Interviewer: The target is a DUF1364 domain-containing protein from Pseudomonadota: MNPKLRQSARGRECTLRLAGACNRNPETTVLCHVKTGGMGRKCPDTAAFFGCSDCHSIYDRADSRWMDYGQDYLAAQALRALVETHEIWKTEGLLNA

The starting nanobody, numbered sequentially, is: QVQLVESGGGLVQAGGSLRLSCAASGRTDRINLMGWFRQAQGKEREFVATIIPVSDKTYYTNSVKGRFTISRDDATNTVYLQMNSLKPEDTAIYYCAASRFVDLRRLPDPSFYQYWGQGTQVTVSS

Here is the predicted structure of the unmutated complex.
Amino acid sequence: MNPKLRQSARGRECTLRLAGACNRNPETTVLCHVKTGGMGRKCPDTAAFFGCSDCHSIYDRADSRWMDYGQDYLAAQALRALVETHEIWKTEGLLNA
Amino acid sequence: QVQLVESGGGLVQAGGSLRLSCAASGRTDRINLMGWFRQAQGKEREFVATIIPVSDKTYYTNSVKGRFTISRDDATNTVYLQMNSLKPEDTAIYYCAASRFVDLRRLPDPSFYQYWGQGTQVTVSS
Repeated sequence: MNPKLRQSARGRECTLRLAGACNRNPETTVLCHVKTGGMGRKCPDTAAFFGCSDCHSIYDRADSRWMDYGQDYLAAQALRALVETHEIWKTEGLLNA
Repeated sequence: QVQLVESGGGLVQAGGSLRLSCAASGRTDRINLMGWFRQAQGKEREFVATIIPVSDKTYYTNSVKGRFTISRDDATNTVYLQMNSLKPEDTAIYYCAASRFVDLRRLPDPSFYQYWGQGTQVTVSS
């Protein structure tokens, strides 16, 4: 477990940025784990992106607005967000620690 | 709710060194970016250097690269600016600044920082 990855989400812009829902408020940003579908295991902190409170709730399906986007769209956006978040981590030297 | 206190300014000959300190107190858990700006007489406040506490990643304005080093002591919530090979054009009031947010596109923008110290004068004589 690398607590620095979770801490790195604080104060950052959301990388998921769901159209029409992202609140763009860096105060709400947390580390959001990617869903691997059907498996009971938690993803490691490296399989994650930065999500604002609204995007996080939608991606986790705690907010019914997820139905407006659909599963395929959310998965595609999560992949893009993962790549962007990893570039931030790489630039800051957080991935190989 | 966050206070920043600078120290270490003074008068030094060109080619000399100074080390500035900035001690943060209060709600320091809200600080996600810390750095230094400077303001010479008759000029606007200018970005000098910044450090991201979670990663210790640092960024510098071009005119100080190789001469200035920003560092942090996590035990004391203190940021340092080691200034070597000082030039008369480094003369300015140096301000410690901190932000609740991290955006690499906005590091040089003073409006991005919510917390400021009172400043410490650095004078470099020839």

Designer: All structures and binding outcomes here are computed predictions, not measurements.

Interviewer: First comes V54W/F101R. The binder's Val54, in CDR2, rests on the target's Lys4, Gln7 and Ser8, and Phe101, in CDR3, on its Pro26 and Glu27. Is this an upgrade?

Designer: No, a large predicted downgrade, with no reliable pose. Tryptophan may crowd the target helix, or arginine may lose the ring's packing; either could be responsible.

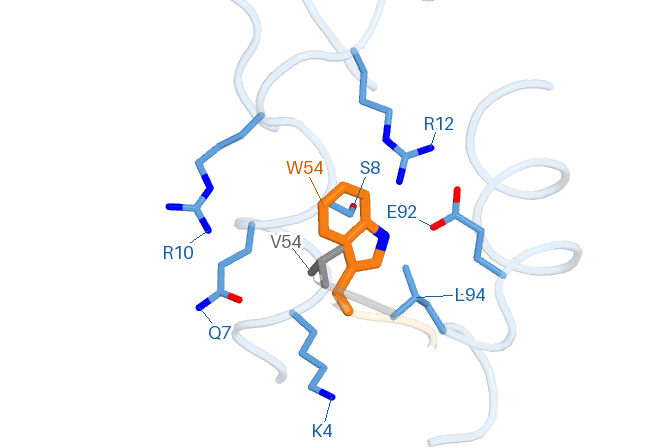
V54W overlaid on the earlier pose near target Lys4, Gln7 and Ser8, with the old side chain gray, the new orange and target residues blue. The close-ups each come from a single predicted structure, whose polar contacts are dashed; the text follows the consensus of the predictions, so the two can differ.

Interviewer: The binder's Ser55 hydrogen-bonds to target Glu92 and lies against Leu94, while Tyr59 grazes target Thr91. After S55G/Y59H, does it bind more or less avidly?

Designer: Far less avidly, the prediction suggests, and its placement becomes uncertain. Glycine lacks serine's hydroxyl, which seems the likelier cause given how little Tyr59 touches.

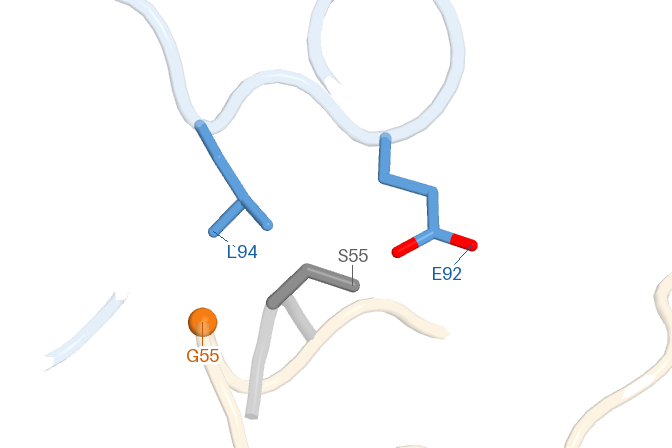
S55G beside target Glu92 and Leu94.

Interviewer: Next is V102I/D103Y/R105L, in CDR3. Val102 makes a backbone-to-backbone hydrogen bond with target Gly11 and leans on Arg12. Asp103 sits near target Glu13, which Arg105 brushes. Can this variant out-bind the starting design?

Designer: Yes, it is predicted to, becoming the best design so far. Ile102 keeps valine's contacts, and Tyr103 settles against target Glu13 and Pro26. Leu105 makes no lasting contact, and Val54 stops packing on target Lys4. Trading repulsion between negative charges for aromatic packing probably helps, though no substitution is isolated.

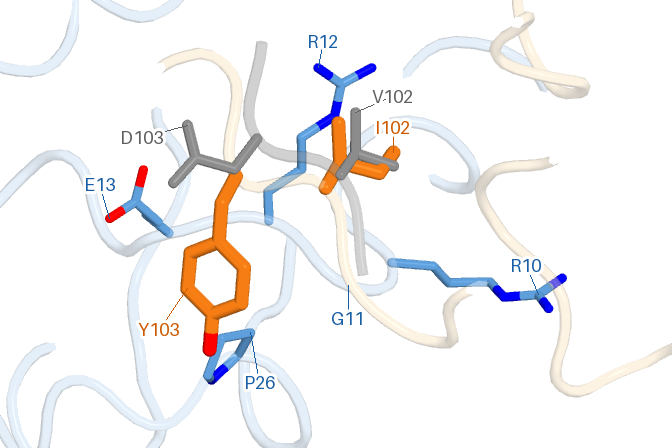
V102I and D103Y with target Gly11, Arg12, Glu13 and Pro26.

Interviewer: On that design, Asn32 in CDR1 touches target Arg10, Arg100 forms a salt bridge with target Glu27, and Phe101 covers Pro26 and Glu27. Is N32R/R100K/F101Y an upgrade?

Designer: No, a steep predicted downgrade, without a dependable pose. Arg32 would bring positive charge toward the target's Arg10, but the other substitutions may contribute too.

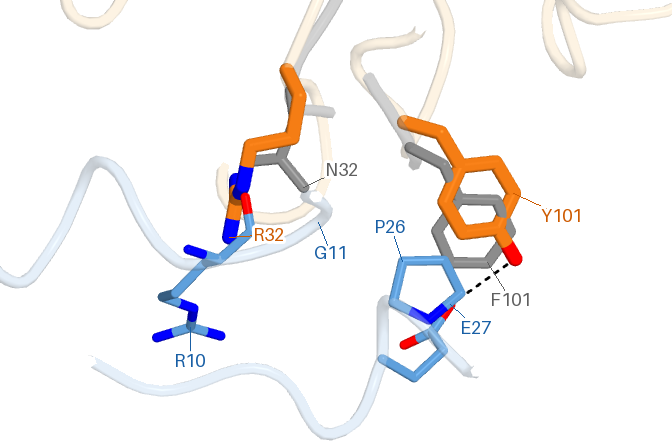
F101Y and N32R near target Arg10, Pro26 and Glu27.

Interviewer: Pro108, in the binder's CDR3, has no consistent target contact. Is binding more or less avid after P108G?

Designer: More avid, according to the prediction, so this becomes the best design so far. Gly108 makes no consistent contact either, leaving the gain unexplained by contacts. Perhaps a freer backbone lets the loop settle better.

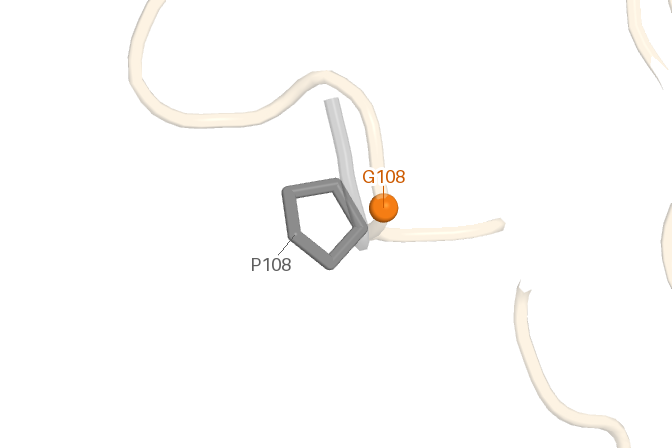
P108G, with no target residue close enough to draw.

Interviewer: The binder's Arg30, in CDR1, just reaches target Arg10, and Pro53, in CDR2, has no regular contact. Can R30T/P53V out-bind the best design so far?

Designer: Yes, it is expected to, and both substitutions carry forward. Neither new residue holds a contact, but the binder's Ile52 now packs against target Glu92. Removing proline may let CDR2 shift, or removing arginine may ease repulsion from the target's Arg10.

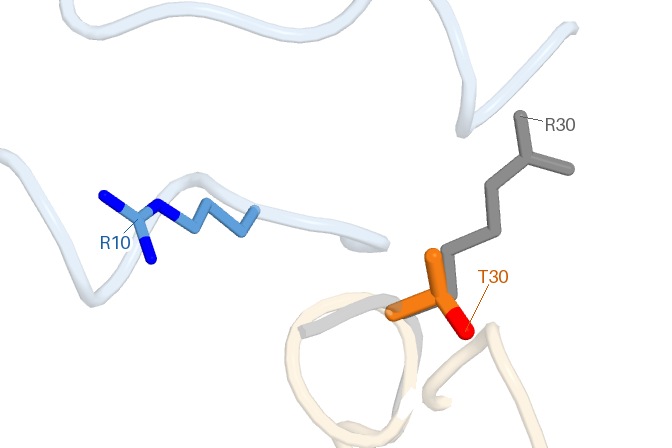
R30T near target Arg10.

Interviewer: Now F101Y comes alone, changing the ring that lies on target Pro26 and Glu27. Is it an upgrade?

Designer: No, a predicted downgrade. Tyr101 keeps that packing and adds a hydrogen bond to Glu27, but the binder's Arg100 loses its packing against that same glutamate. The hydroxyl may disturb its neighbor's fit, so an extra hydrogen bond need not pay.

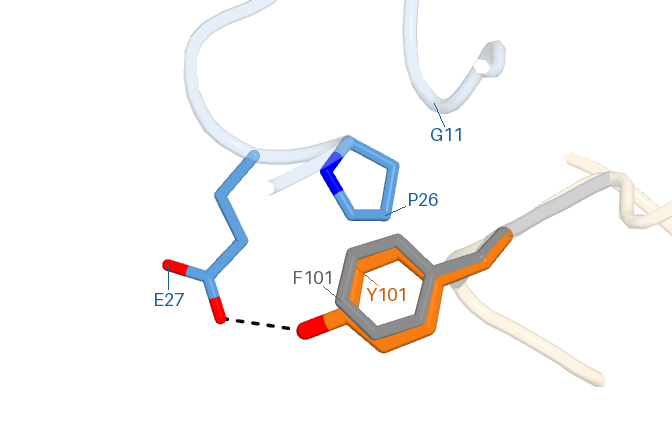
F101Y beside target Gly11, Pro26 and Glu27.

Interviewer: In the best design so far, Val54 touches target Gln7 and Ser8 and has a backbone hydrogen bond with Lys4. Arg100 pairs with target Glu27, and Ile102 lies along target Gly11 and Arg12. Does V54L/R100G/I102P bind more or less avidly?

Designer: Much less avidly, it seems, with no credible modelled pose. Glycine cannot form the salt bridge, and proline lacks an amide hydrogen and could distort the backbone pairing. Leucine's share is unknown.

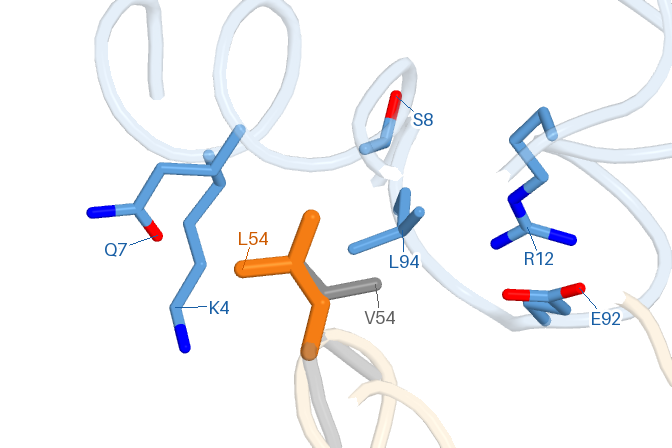
V54L overlaid on the earlier pose near target Lys4, Gln7 and Ser8.

Interviewer: Take Y59F/R100K/L104R. Tyr59 skims target Thr91, Arg100 both packs and pairs with target Glu27, and Leu104 rests on target Ile88. Can it out-bind the best design so far?

Designer: No, it falls short in the prediction. Phe59 has no stable contact, and Lys100 keeps the salt bridge without the packing. Arg104 still touches target Ile88 and gains a salt bridge to Glu92, but sits close to the target's Arg12. That repulsion and the lost packing may outweigh the new charge pair.

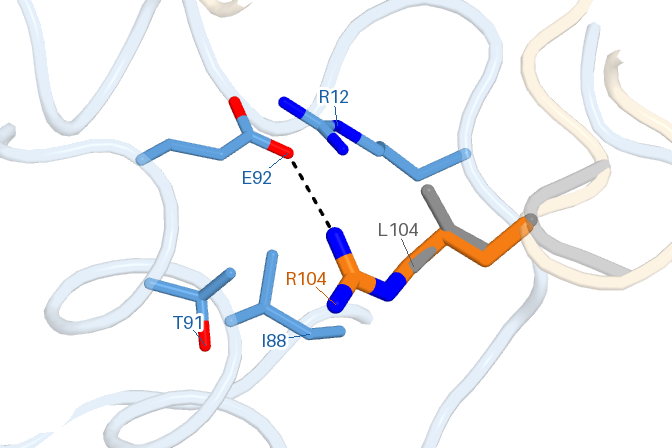
L104R among target Arg12, Ile88, Thr91 and Glu92.

Interviewer: Ile102 follows target Gly11 and Arg12, and Tyr103 lies over target Glu13 and Pro26. Is I102V/Y103S an upgrade?

Designer: No, a major computed downgrade. Val102 preserves isoleucine's contacts, but Ser103 no longer holds onto the target. The binder's Arg100 and Leu104 also lose their packing on target Glu27 and Ile88, respectively. I infer that the tyrosine ring helps seat the surrounding loop, though valine may share the cost.

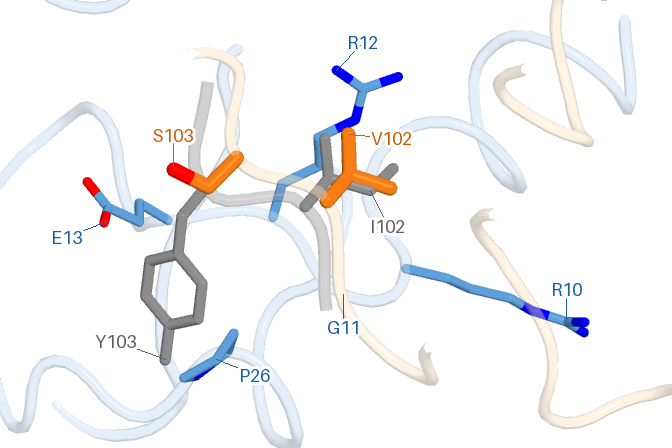
I102V and Y103S with target Gly11, Arg12, Glu13 and Pro26.

Interviewer: R100K/I102L changes the binder's contacts with target Glu27 and with Gly11 and Arg12. Is binding more or less avid?

Designer: Far less avid, by prediction, and no clear pose emerges. Lys100 appeared with an intact pose earlier, so suspicion leans toward Leu102. Isoleucine and valine branch next to the backbone, favoring an extended shape that may suit pairing with target Gly11; leucine branches farther out.

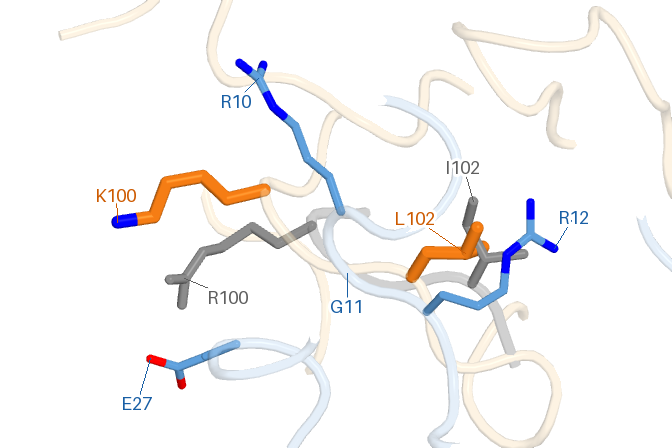
I102L and R100K near target Gly11, Arg12 and Glu27.

Interviewer: With Ile102 against target Gly11 and Arg12, and Leu104 against target Ile88, can I102F/L104I out-bind the best design so far?

Designer: No, it is predicted to fall far short, with no trustworthy placement. Both positions stay hydrophobic, so shape is the likely problem: phenylalanine's bulk, isoleucine's different branching, or both.

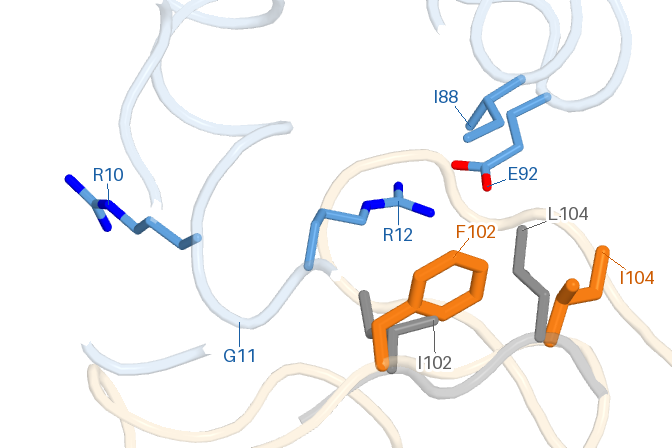
I102F and L104I overlaid on the earlier pose near target Gly11, Arg12 and Ile88.

Interviewer: Consider S55W/R100A/F101L. Ser55 meets target Glu92 and Leu94, Arg100 pairs with target Glu27, and Phe101 covers Pro26 and Glu27. Is that an upgrade?

Designer: No, a severe predicted downgrade that leaves the pose unresolved. It removes a hydroxyl, a charge and a flat ring together, while adding bulk at binder position 55. Any of these could matter.

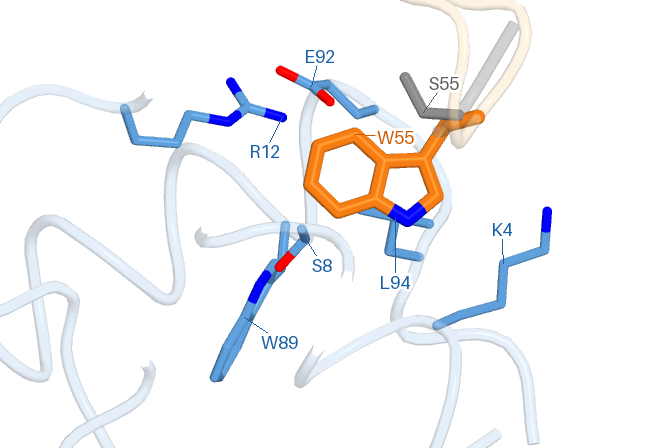
S55W overlaid on the earlier pose near target Trp89, Glu92 and Leu94.

Interviewer: Val54 sits by target Lys4, Gln7 and Ser8, Ser55 by Glu92 and Leu94, and Ile102 by Gly11 and Arg12. Does V54D/S55N/I102A bind more or less avidly?

Designer: Much less avidly, it appears, with no convincing computed pose. Aspartate puts charge where a nonpolar group packed, asparagine may not reproduce serine's hydrogen bond, and alanine offers the target's Arg12 less surface. Their effects cannot be separated.

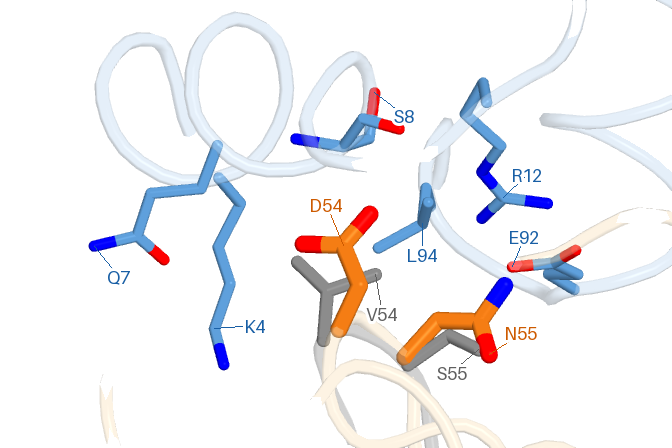
V54D and S55N overlaid on the earlier pose near target Lys4, Gln7, Ser8, Glu92 and Leu94.

Interviewer: F101Q alone replaces the ring on target Pro26 and Glu27. Can it out-bind the best design so far?

Designer: No, it falls well short, and the prediction finds no firm pose. Aromatic rings stack well on proline, which flexible, polar glutamine probably cannot match. That fits tyrosine keeping the pose when substituted alone.

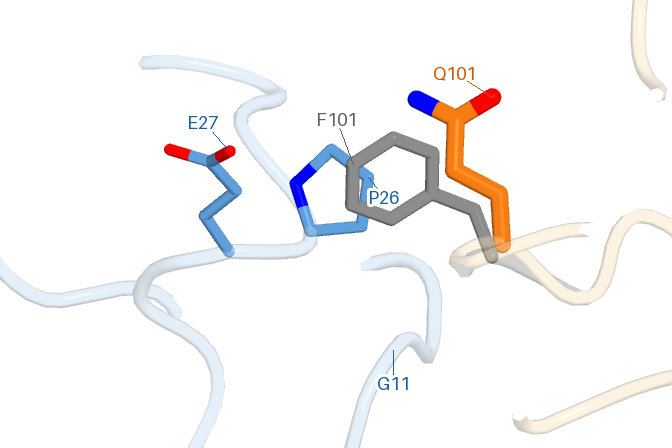
F101Q overlaid on the earlier pose near target Gly11, Pro26 and Glu27.

Interviewer: Ser55 hydrogen-bonds to target Glu92 and touches Leu94. Is S55R an upgrade?

Designer: No, a large predicted downgrade, without a secure pose. Arginine could in principle pair with Glu92, but may be too long here and could meet the target's Arg12. A snug site needing a small hydroxyl would fit the glycine, asparagine and tryptophan variants too.

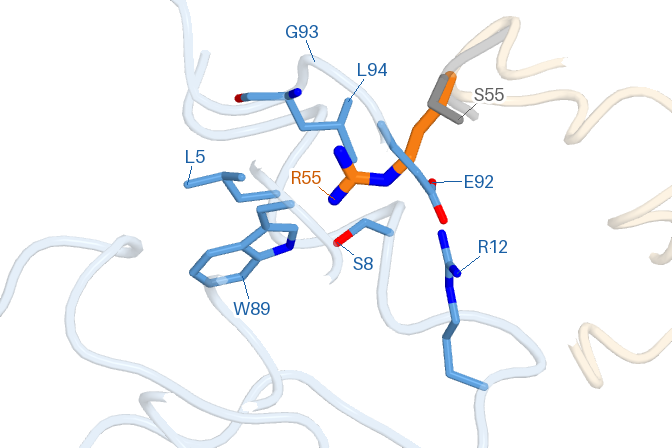
S55R overlaid on the earlier pose near target Arg12, Glu92 and Leu94.

Interviewer: Which design is best overall?

Designer: The one carrying R30T/P53V/V102I/D103Y/R105L/P108G. It has a confidently modelled interface and is predicted to bind far better than the start: QVQLVESGGGLVQAGGSLRLSCAASGRTDTINLMGWFRQAQGKEREFVATIIVVSDKTYYTNSVKGRFTISRDDATNTVYLQMNSLKPEDTAIYYCAASRFIYLLRLGDPSFYQYWGQGTQVTVSS

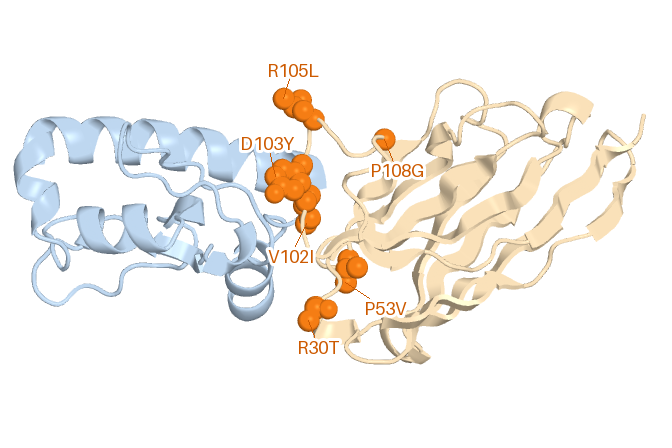
The final complex, with the target pale blue, the binder pale orange and side chains differing from the start as orange spheres.

Interviewer: What does this target want from a binder?

Designer: The predictions favor a closely fitted CDR3: arginine at 100 for target Glu27, phenylalanine at 101 on Pro26, and a compact, beta-branched residue at 102 pairing its backbone with Gly11. They prefer tyrosine at 103 over target Glu13 and Pro26, and leucine at 104 on Ile88.

In CDR2 they favor keeping Val54 against the target's Lys4, Gln7 and Ser8, and little Ser55 at target Glu92, which the binder's Ile52 and Lys57 also touch. In CDR1, Asn32 stays against target Arg10. Away from the contacts, they favor glycine over proline at 108, and the Thr30/Val53 pair.

They argue against bulk at binder positions 54, 55 and 102, polar replacements for Phe101, and like charges near the target's Arg10, Arg12 or Glu13, although much of that evidence comes from combined substitutions. Above all, they favor preserving packing over trading it for another hydrogen bond or salt bridge.